# Fitting a minibinder to a pigeon pea Pol polyprotein

How does a small helical protein grip a surface that is partly greasy and partly polar? The site here mixes phenylalanine, valine and leucine with serines, threonines and charged side chains. A binder must cover the hydrocarbon without depriving buried polar groups of partners.

The target comes from the retrovirus-related Pol polyprotein of transposon TNT 1-94 in Cajanus cajan.

Target sequence: MVNDTTPPSMSFATLVHLITIRLNSENFLLWRKQVTSLLQNQNLFHIVDGSVEPPSQILDSVPNPRFAQWQAQERNVTSLLLSSLTEEALSETLSADTAQDIWNALHTAYASRSKARELCLHDELQLMRRGSISVTEYGKKFCTICDQLAVIGAPIANDDKVH

The starting binder has 84 residues and four helices.

Starting sequence: MRRRRRRKLSKEELEKEMEKVKKDLAEFLKENPEYAEFYKENPEALKEHLKIFVELYETGDALKAALKIRKFKEKYLEKFLRRR

Structure prediction before any mutation:
């Protein structure tokens, strides 16, 4: 009847192989999607989302084994997040101590930047329509901007491409 | 700096954790033969990989481990992943 109901978690050493995107200023939404999906599939998303309070370090005057388990998971998620960052992104986390603090710091740094980047790319398209850049430069910049908008989840409609 | 000290694993706890790591990685390799072949061809990469996690569990230094994981991926895995 009684089984060991504590499932083994996938080790951090294995999880490292499953994150293939490095966070930079251009790919926050893609990075967030990959990392969120991985953490949810491993039942680790609660480490970053603040939904569960850490267990007490001391329980009934002895060290709490649930705290040791939580700390190991938190350490692993911290390293997983940090190992998936470019140097630029890593600099945004220097004052963050926990996986939750790192996750929040990255959202603060890059969620607004992604929106601002989207607005700047649309502004560049408007200036190109009004400006005097060459036909060759127009074509190259337009394709680059469209690729960048698609990466951040704001693809441009085909009729806008005909300008 | 206001970092709280994290509990370090005892020697016995470390050995237990690393045994779990090795078993889990072995199962991953059985399910992912491309990675299995990679580590067969690069046995030093497997040793280097495991050494990073021993250090992480001994010290609790997540940033140092993350930087070493980044270099490990750059040295070994990025070329391999590109071919996939």

All structures and binding changes here are computed predictions, not measurements. Each mutant is made from the running best and compared with it, and mutations always refer to the binder.

## R7S and E78V

Problem: What follows from R7S, in the N-terminal loop, together with E78V in helix 4?

Solution: The pair is predicted to diminish binding. The backbone of R7 hydrogen-bonds to target Q71 and R75, while E78 has no stable partner. The mutant cannot be placed reliably on the target, so the contacts do not reveal which mutation is responsible. The starting design remains the running best.

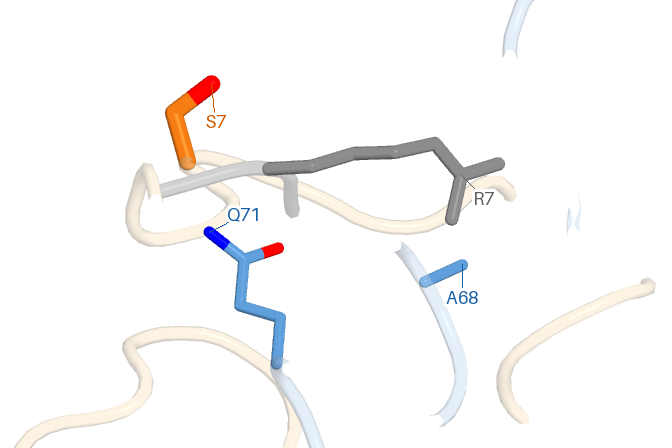
R7S near target A68 and Q71, with the mutant overlaid on the earlier pose; in close-ups, old side chains are gray, new ones orange and target residues blue. Each close-up shows one of several predicted models, with close polar atoms joined by dashes; some don't hold up in repeat predictions, and the text doesn't count them.

## H49F

Problem: How does H49F, in helix 3, affect the design?

Solution: It is predicted to boost binding. H49 lies against target A13, V16 and H17 and hydrogen-bonds to the A13 backbone. Phenylalanine gives up that bond but keeps all three neighbors. A nonpolar ring probably suits the alanine and valine better, and costs less to take out of water. H49F is carried forward.

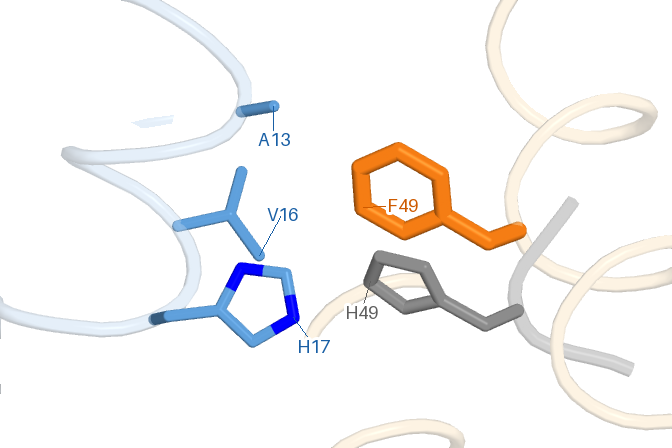
H49F beside target A13, V16 and H17.

## A66M

Problem: What does A66M do in helix 4?

Solution: This mutation is predicted to be very harmful. A66 nestles against target S79, L82 and S83, whereas the methionine mutant has no dependable placement. The likely reason is space: where a methyl group already reaches the target, a long side chain could hold the helices apart. A66 stays.

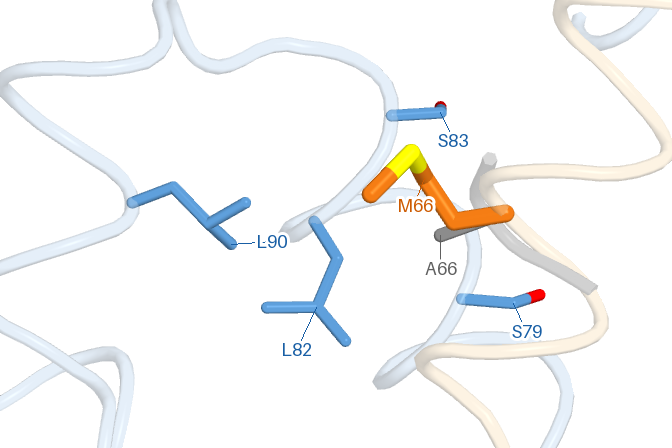
A66M beside target S79, L82, S83 and L90.

## F28A and L56K

Problem: How does the binder fare with F28A in helix 1 and L56K in helix 3?

Solution: Together they are predicted to diminish binding. F28 covers target T14, H17 and L18, but alanine reaches only T14. Lysine trades the leucine's contact with target R75 for contact with F12 and a hydrogen bond to N76. Lost ring coverage could be costly, as could positive charge near R75, and this mutant cannot separate the two. Neither mutation is kept.

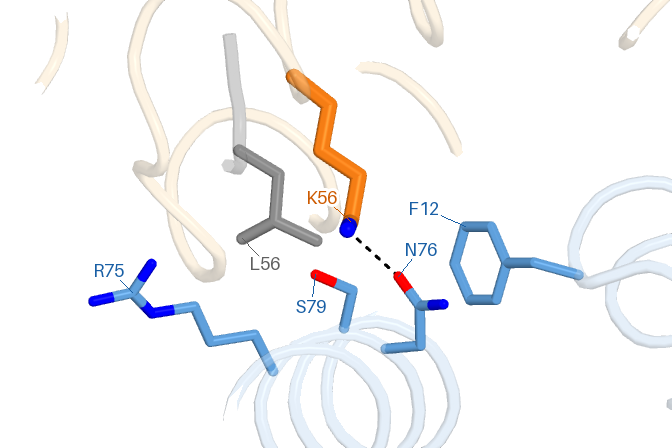
L56K among target F12, R75, N76 and S79.

## R2K

Problem: Does R2K, in the N-terminal loop, change anything?

Solution: The swap is predicted to be harmless, with no real gain. Neither side chain holds a lasting contact with the target, and the positive charge is preserved. The running best keeps R2.

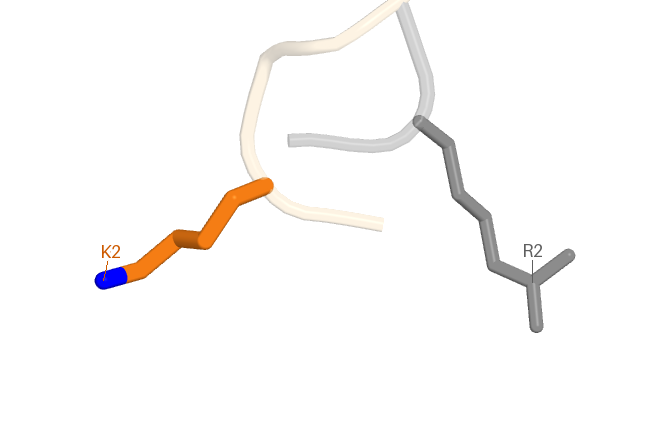
R2K, with the old binder overlaid on the new pose and no target residue near enough to draw.

## L56Y and A66G

Problem: What comes of combining L56Y in helix 3 with A66G in helix 4?

Solution: The combination is predicted to be helpful. Leucine contacts only target R75. Tyrosine lies against both F12 and R75 and hydrogen-bonds to the N76 side chain and the backbones of R75 and N76. A ring with a polar tip seems well matched to this mixed patch. Glycine, meanwhile, only grazes target S79, L82 and S83, where alanine sat snugly. The contacts point toward tyrosine, but the credit belongs to the pair, and both enter the running best.

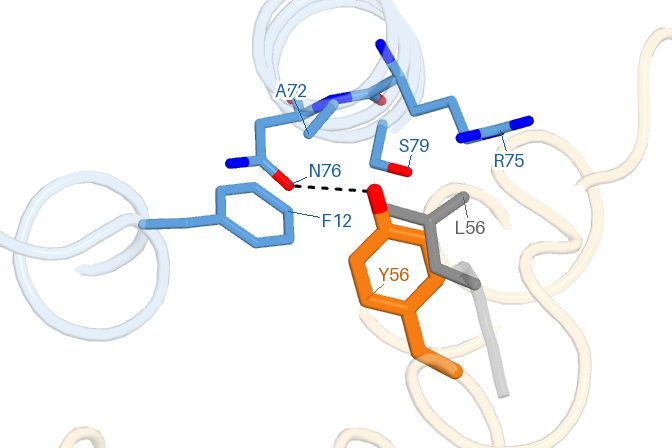
L56Y among target F12, A72, R75, N76 and S79.

## D24A and L63V

Problem: What is the effect of D24A in helix 1 with L63V in helix 4?

Solution: Predicted binding stays about level. Alanine loses the hydrogen bonds that D24 makes to target S11 and T14, while valine rests against target L82, which L63 now only brushes. Either the changes offset each other or neither matters much. The running best is unchanged.

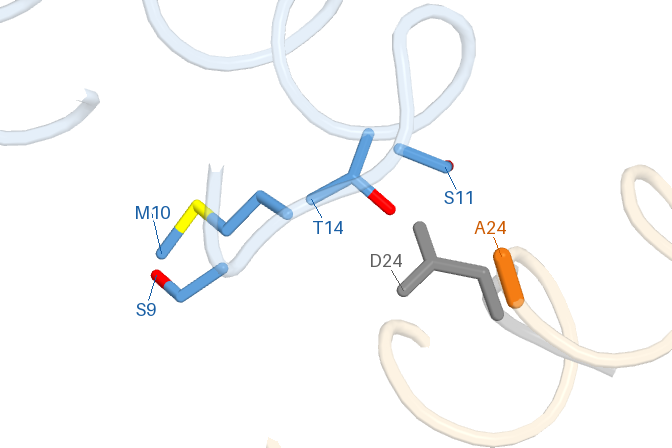
D24A near target S9, M10, S11 and T14.

## R5Q and Y56E

Problem: Where do R5Q, in the N-terminal loop, and Y56E, in helix 3, take the design?

Solution: They are predicted to be harmful. Position 5 has no regular partner before or after. Glutamate forms a salt bridge with target R75 but loses the tyrosine's hydrogen bonds and its packing against F12 and R75. Position 56 is thus the likelier cause, suggesting that a complementary charge cannot replace the ring. Both mutations are dropped.

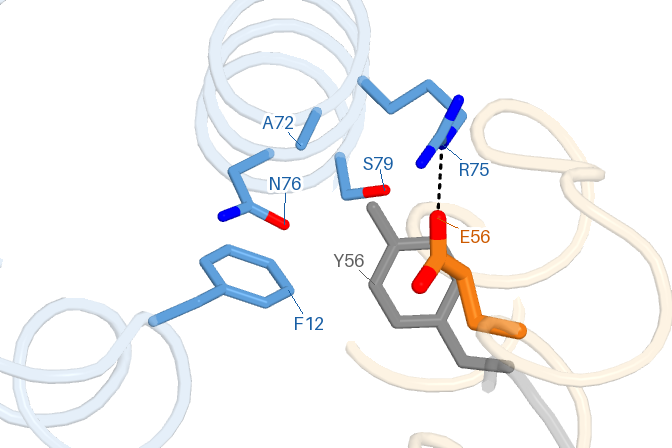
Y56E among target F12, A72, R75, N76 and S79.

## D24I and R70P

Problem: What happens with D24I in helix 1 and R70P in helix 4?

Solution: This pair is predicted to diminish binding sharply. Isoleucine loses the hydrogen bonds to target S11 and T14 and just skims M10. R70, although near the like-charged target R22, lies against S83 and L85 and forms a salt bridge with E87; proline retains only S83. The whole binder also shifts. Proline lacks the backbone NH that a helix needs, making it the stronger suspect, though it is not tested alone. Neither mutation is adopted.

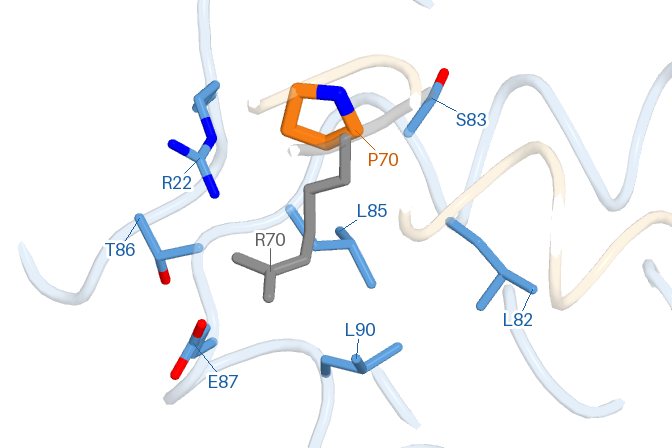
R70P near target R22, L82, S83, L85, T86, E87 and L90.

## A62F

Problem: How does the interface respond to A62F in helix 4?

Solution: A large loss of binding is predicted. A62 sits against target R75 and T78, and its backbone hydrogen-bonds to S79. Phenylalanine instead contacts T78, L82 and I102, while binder Y56 loses its contact with target F12 and its bond to the N76 backbone. The bulky ring apparently gains greasy neighbors at the expense of the surrounding fit. A62 stays.

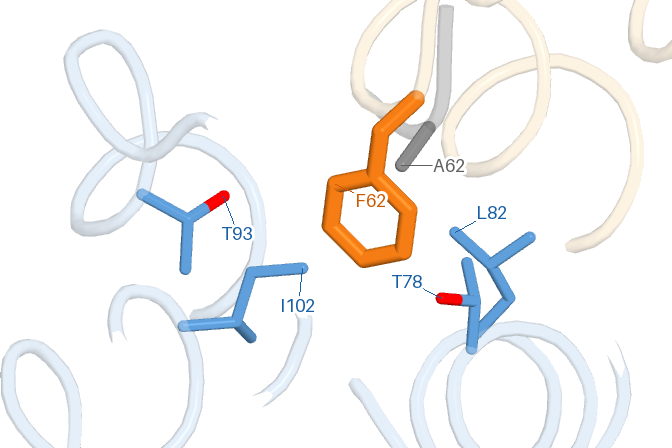
A62F near target T78, L82, T93 and I102, with the old binder overlaid on the new pose.

## D24E

Problem: What does D24E, one methylene longer, do in helix 1?

Solution: It is predicted to be harmless but no help. Glutamate still touches target S11, without the aspartate's hydrogen bonds to S11 and T14. Those bonds appear to be worth little, perhaps because water can replace them. The running best retains D24.

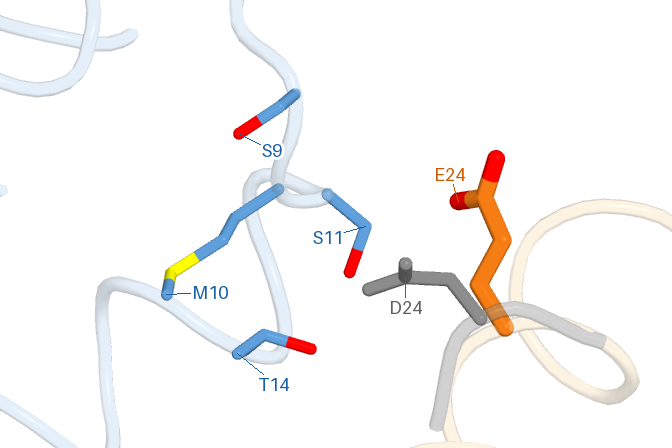
D24E near target S9, M10, S11 and T14.

## G66A and E74K

Problem: How do G66A and E74K, both in helix 4, play out?

Solution: Together they leave predicted binding essentially unchanged. Alanine restores close contact with target S79, L82 and S83 and adds a backbone hydrogen bond to S79. Position 74 only grazes target R22 with either charge. Unless the effects cancel, glycine and alanine serve about equally, hinting that tyrosine drove the earlier gain. Neither mutation is carried forward.

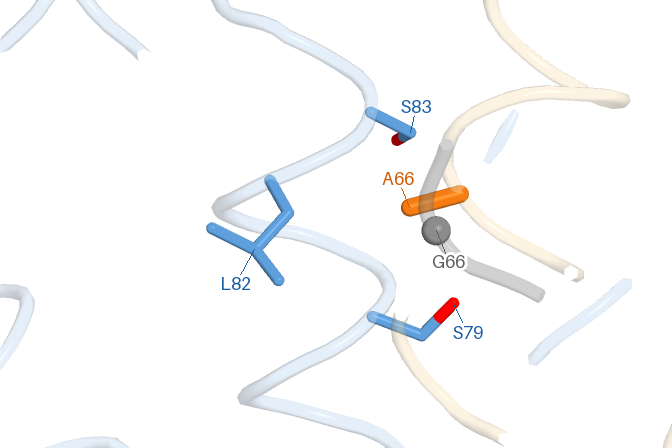
G66A beside target S79, L82 and S83.

## D24V and F53L

Problem: What results from D24V in helix 1 alongside F53L in helix 3?

Solution: The pair is predicted to be harmless. Valine gives up the aspartate's hydrogen bonds and scarcely reaches target S11 and A13. Leucine keeps the phenylalanine's contact with target F12 but loses A13, which binder F28 picks up. A smaller hydrophobic side chain may therefore suffice at 53. The running best stands.

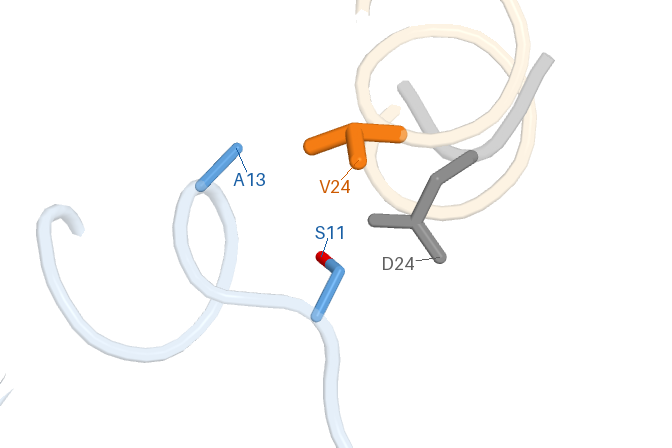
D24V near target S11 and A13, with the old binder overlaid on the new pose.

## D24N

Problem: What if D24N removes this helix 1 charge while keeping the shape?

Solution: Little change in binding is predicted. Asparagine preserves the hydrogen bonds to target S11 and T14 and adds contact with M10. The negative charge seems dispensable, but removing it earns nothing, so D24 remains.

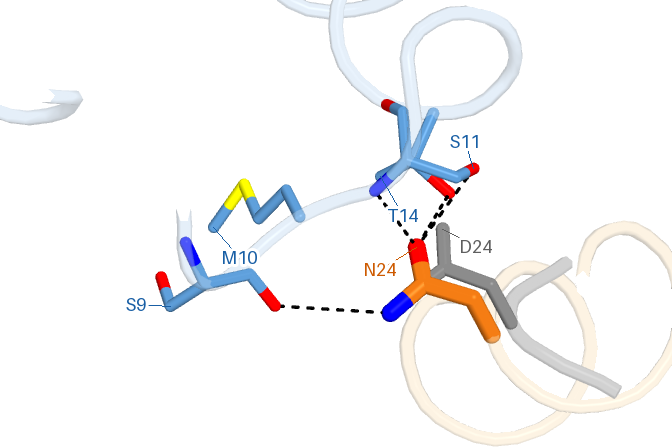
D24N near target S9, M10, S11 and T14.

## N32Y and L63K

Problem: What do N32Y, in the loop after helix 1, and L63K, in helix 4, do together?

Solution: They are predicted to boost binding. N32 has no consistent partner, whereas tyrosine rests on target L18. L63 hardly reaches target L82, but lysine lies along it, hydrogen-bonds to the A96 backbone and forms a salt bridge with D97. Its hydrocarbon stem and charged tip plausibly suit a leucine with an acid beyond it. The gain comes even as binder D24 loses its hydrogen bonds. Neither mutation can claim it alone, and both join the running best.

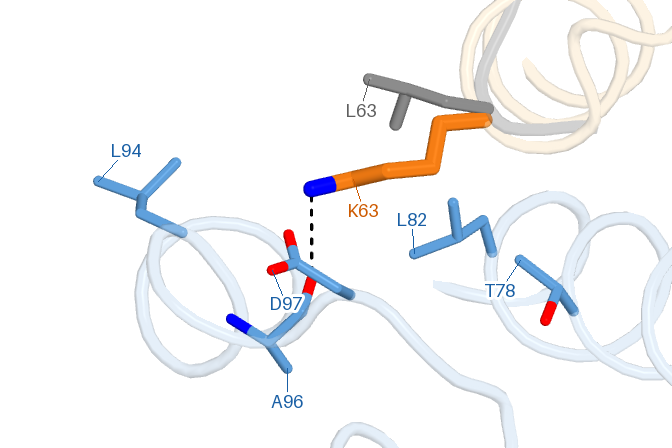
L63K among target T78, L82, L94, A96 and D97.

## D24E with Y32 and K63 in place

Problem: How does D24E fare in this new background?

Solution: It is again predicted to be harmless, without benefit. Aspartate and glutamate both simply rest against target S11, so the interface changes little. D24 is retained.

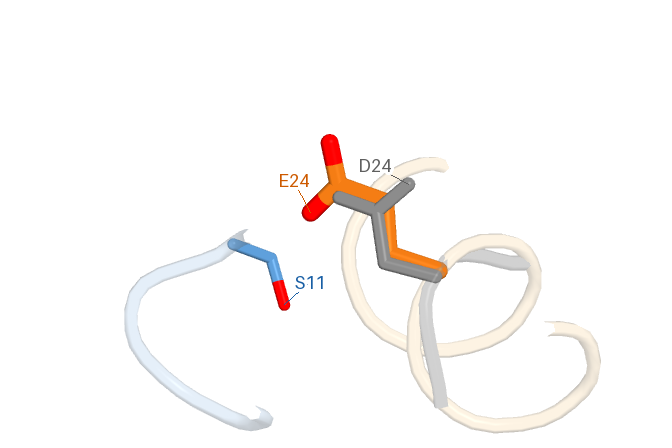
D24E beside target S11.

## What the target wants

The overall best design carries N32Y, H49F, L56Y, L63K and A66G. It is predicted to bind far better than the starting design, with a confidently modelled interface.

Final sequence: MRRRRRRKLSKEELEKEMEKVKKDLAEFLKEYPEYAEFYKENPEALKEFLKIFVEYYETGDAKKAGLKIRKFKEKYLEKFLRRR

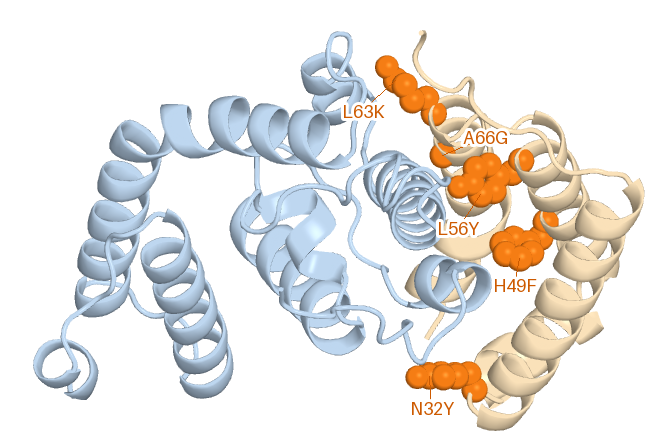
The final complex, with the target pale blue, the binder pale orange and side chains that differ from the start as orange spheres.

The predictions favor aromatic cover over the target stretch from F12 to L18. Binder F49 has the clearest support, since its mutation is tested alone. F28, Y32 and F53 extend that cover, though leucine appears acceptable at 53. The untested Y35 and Y39 hydrogen-bond to target H17.

Where greasy and polar groups meet, the predictions favor side chains that offer both: tyrosine at binder position 56 for target F12, R75 and N76, and lysine at 63 for target L82, A96 and D97. Mutants with either lysine or glutamate at 56 fare worse, although each carries a second mutation.

Helix 4 appears to need a close approach, with alanine at 62 and glycine or alanine at 66. The predictions argue against bulk at either position and, less directly, against proline in place of R70. Binder position 24 tolerates several chemistries without reward. Overall, the favored binder has rings over the target's hydrophobic patches, polar tips that reach partners, and small residues where the helices meet.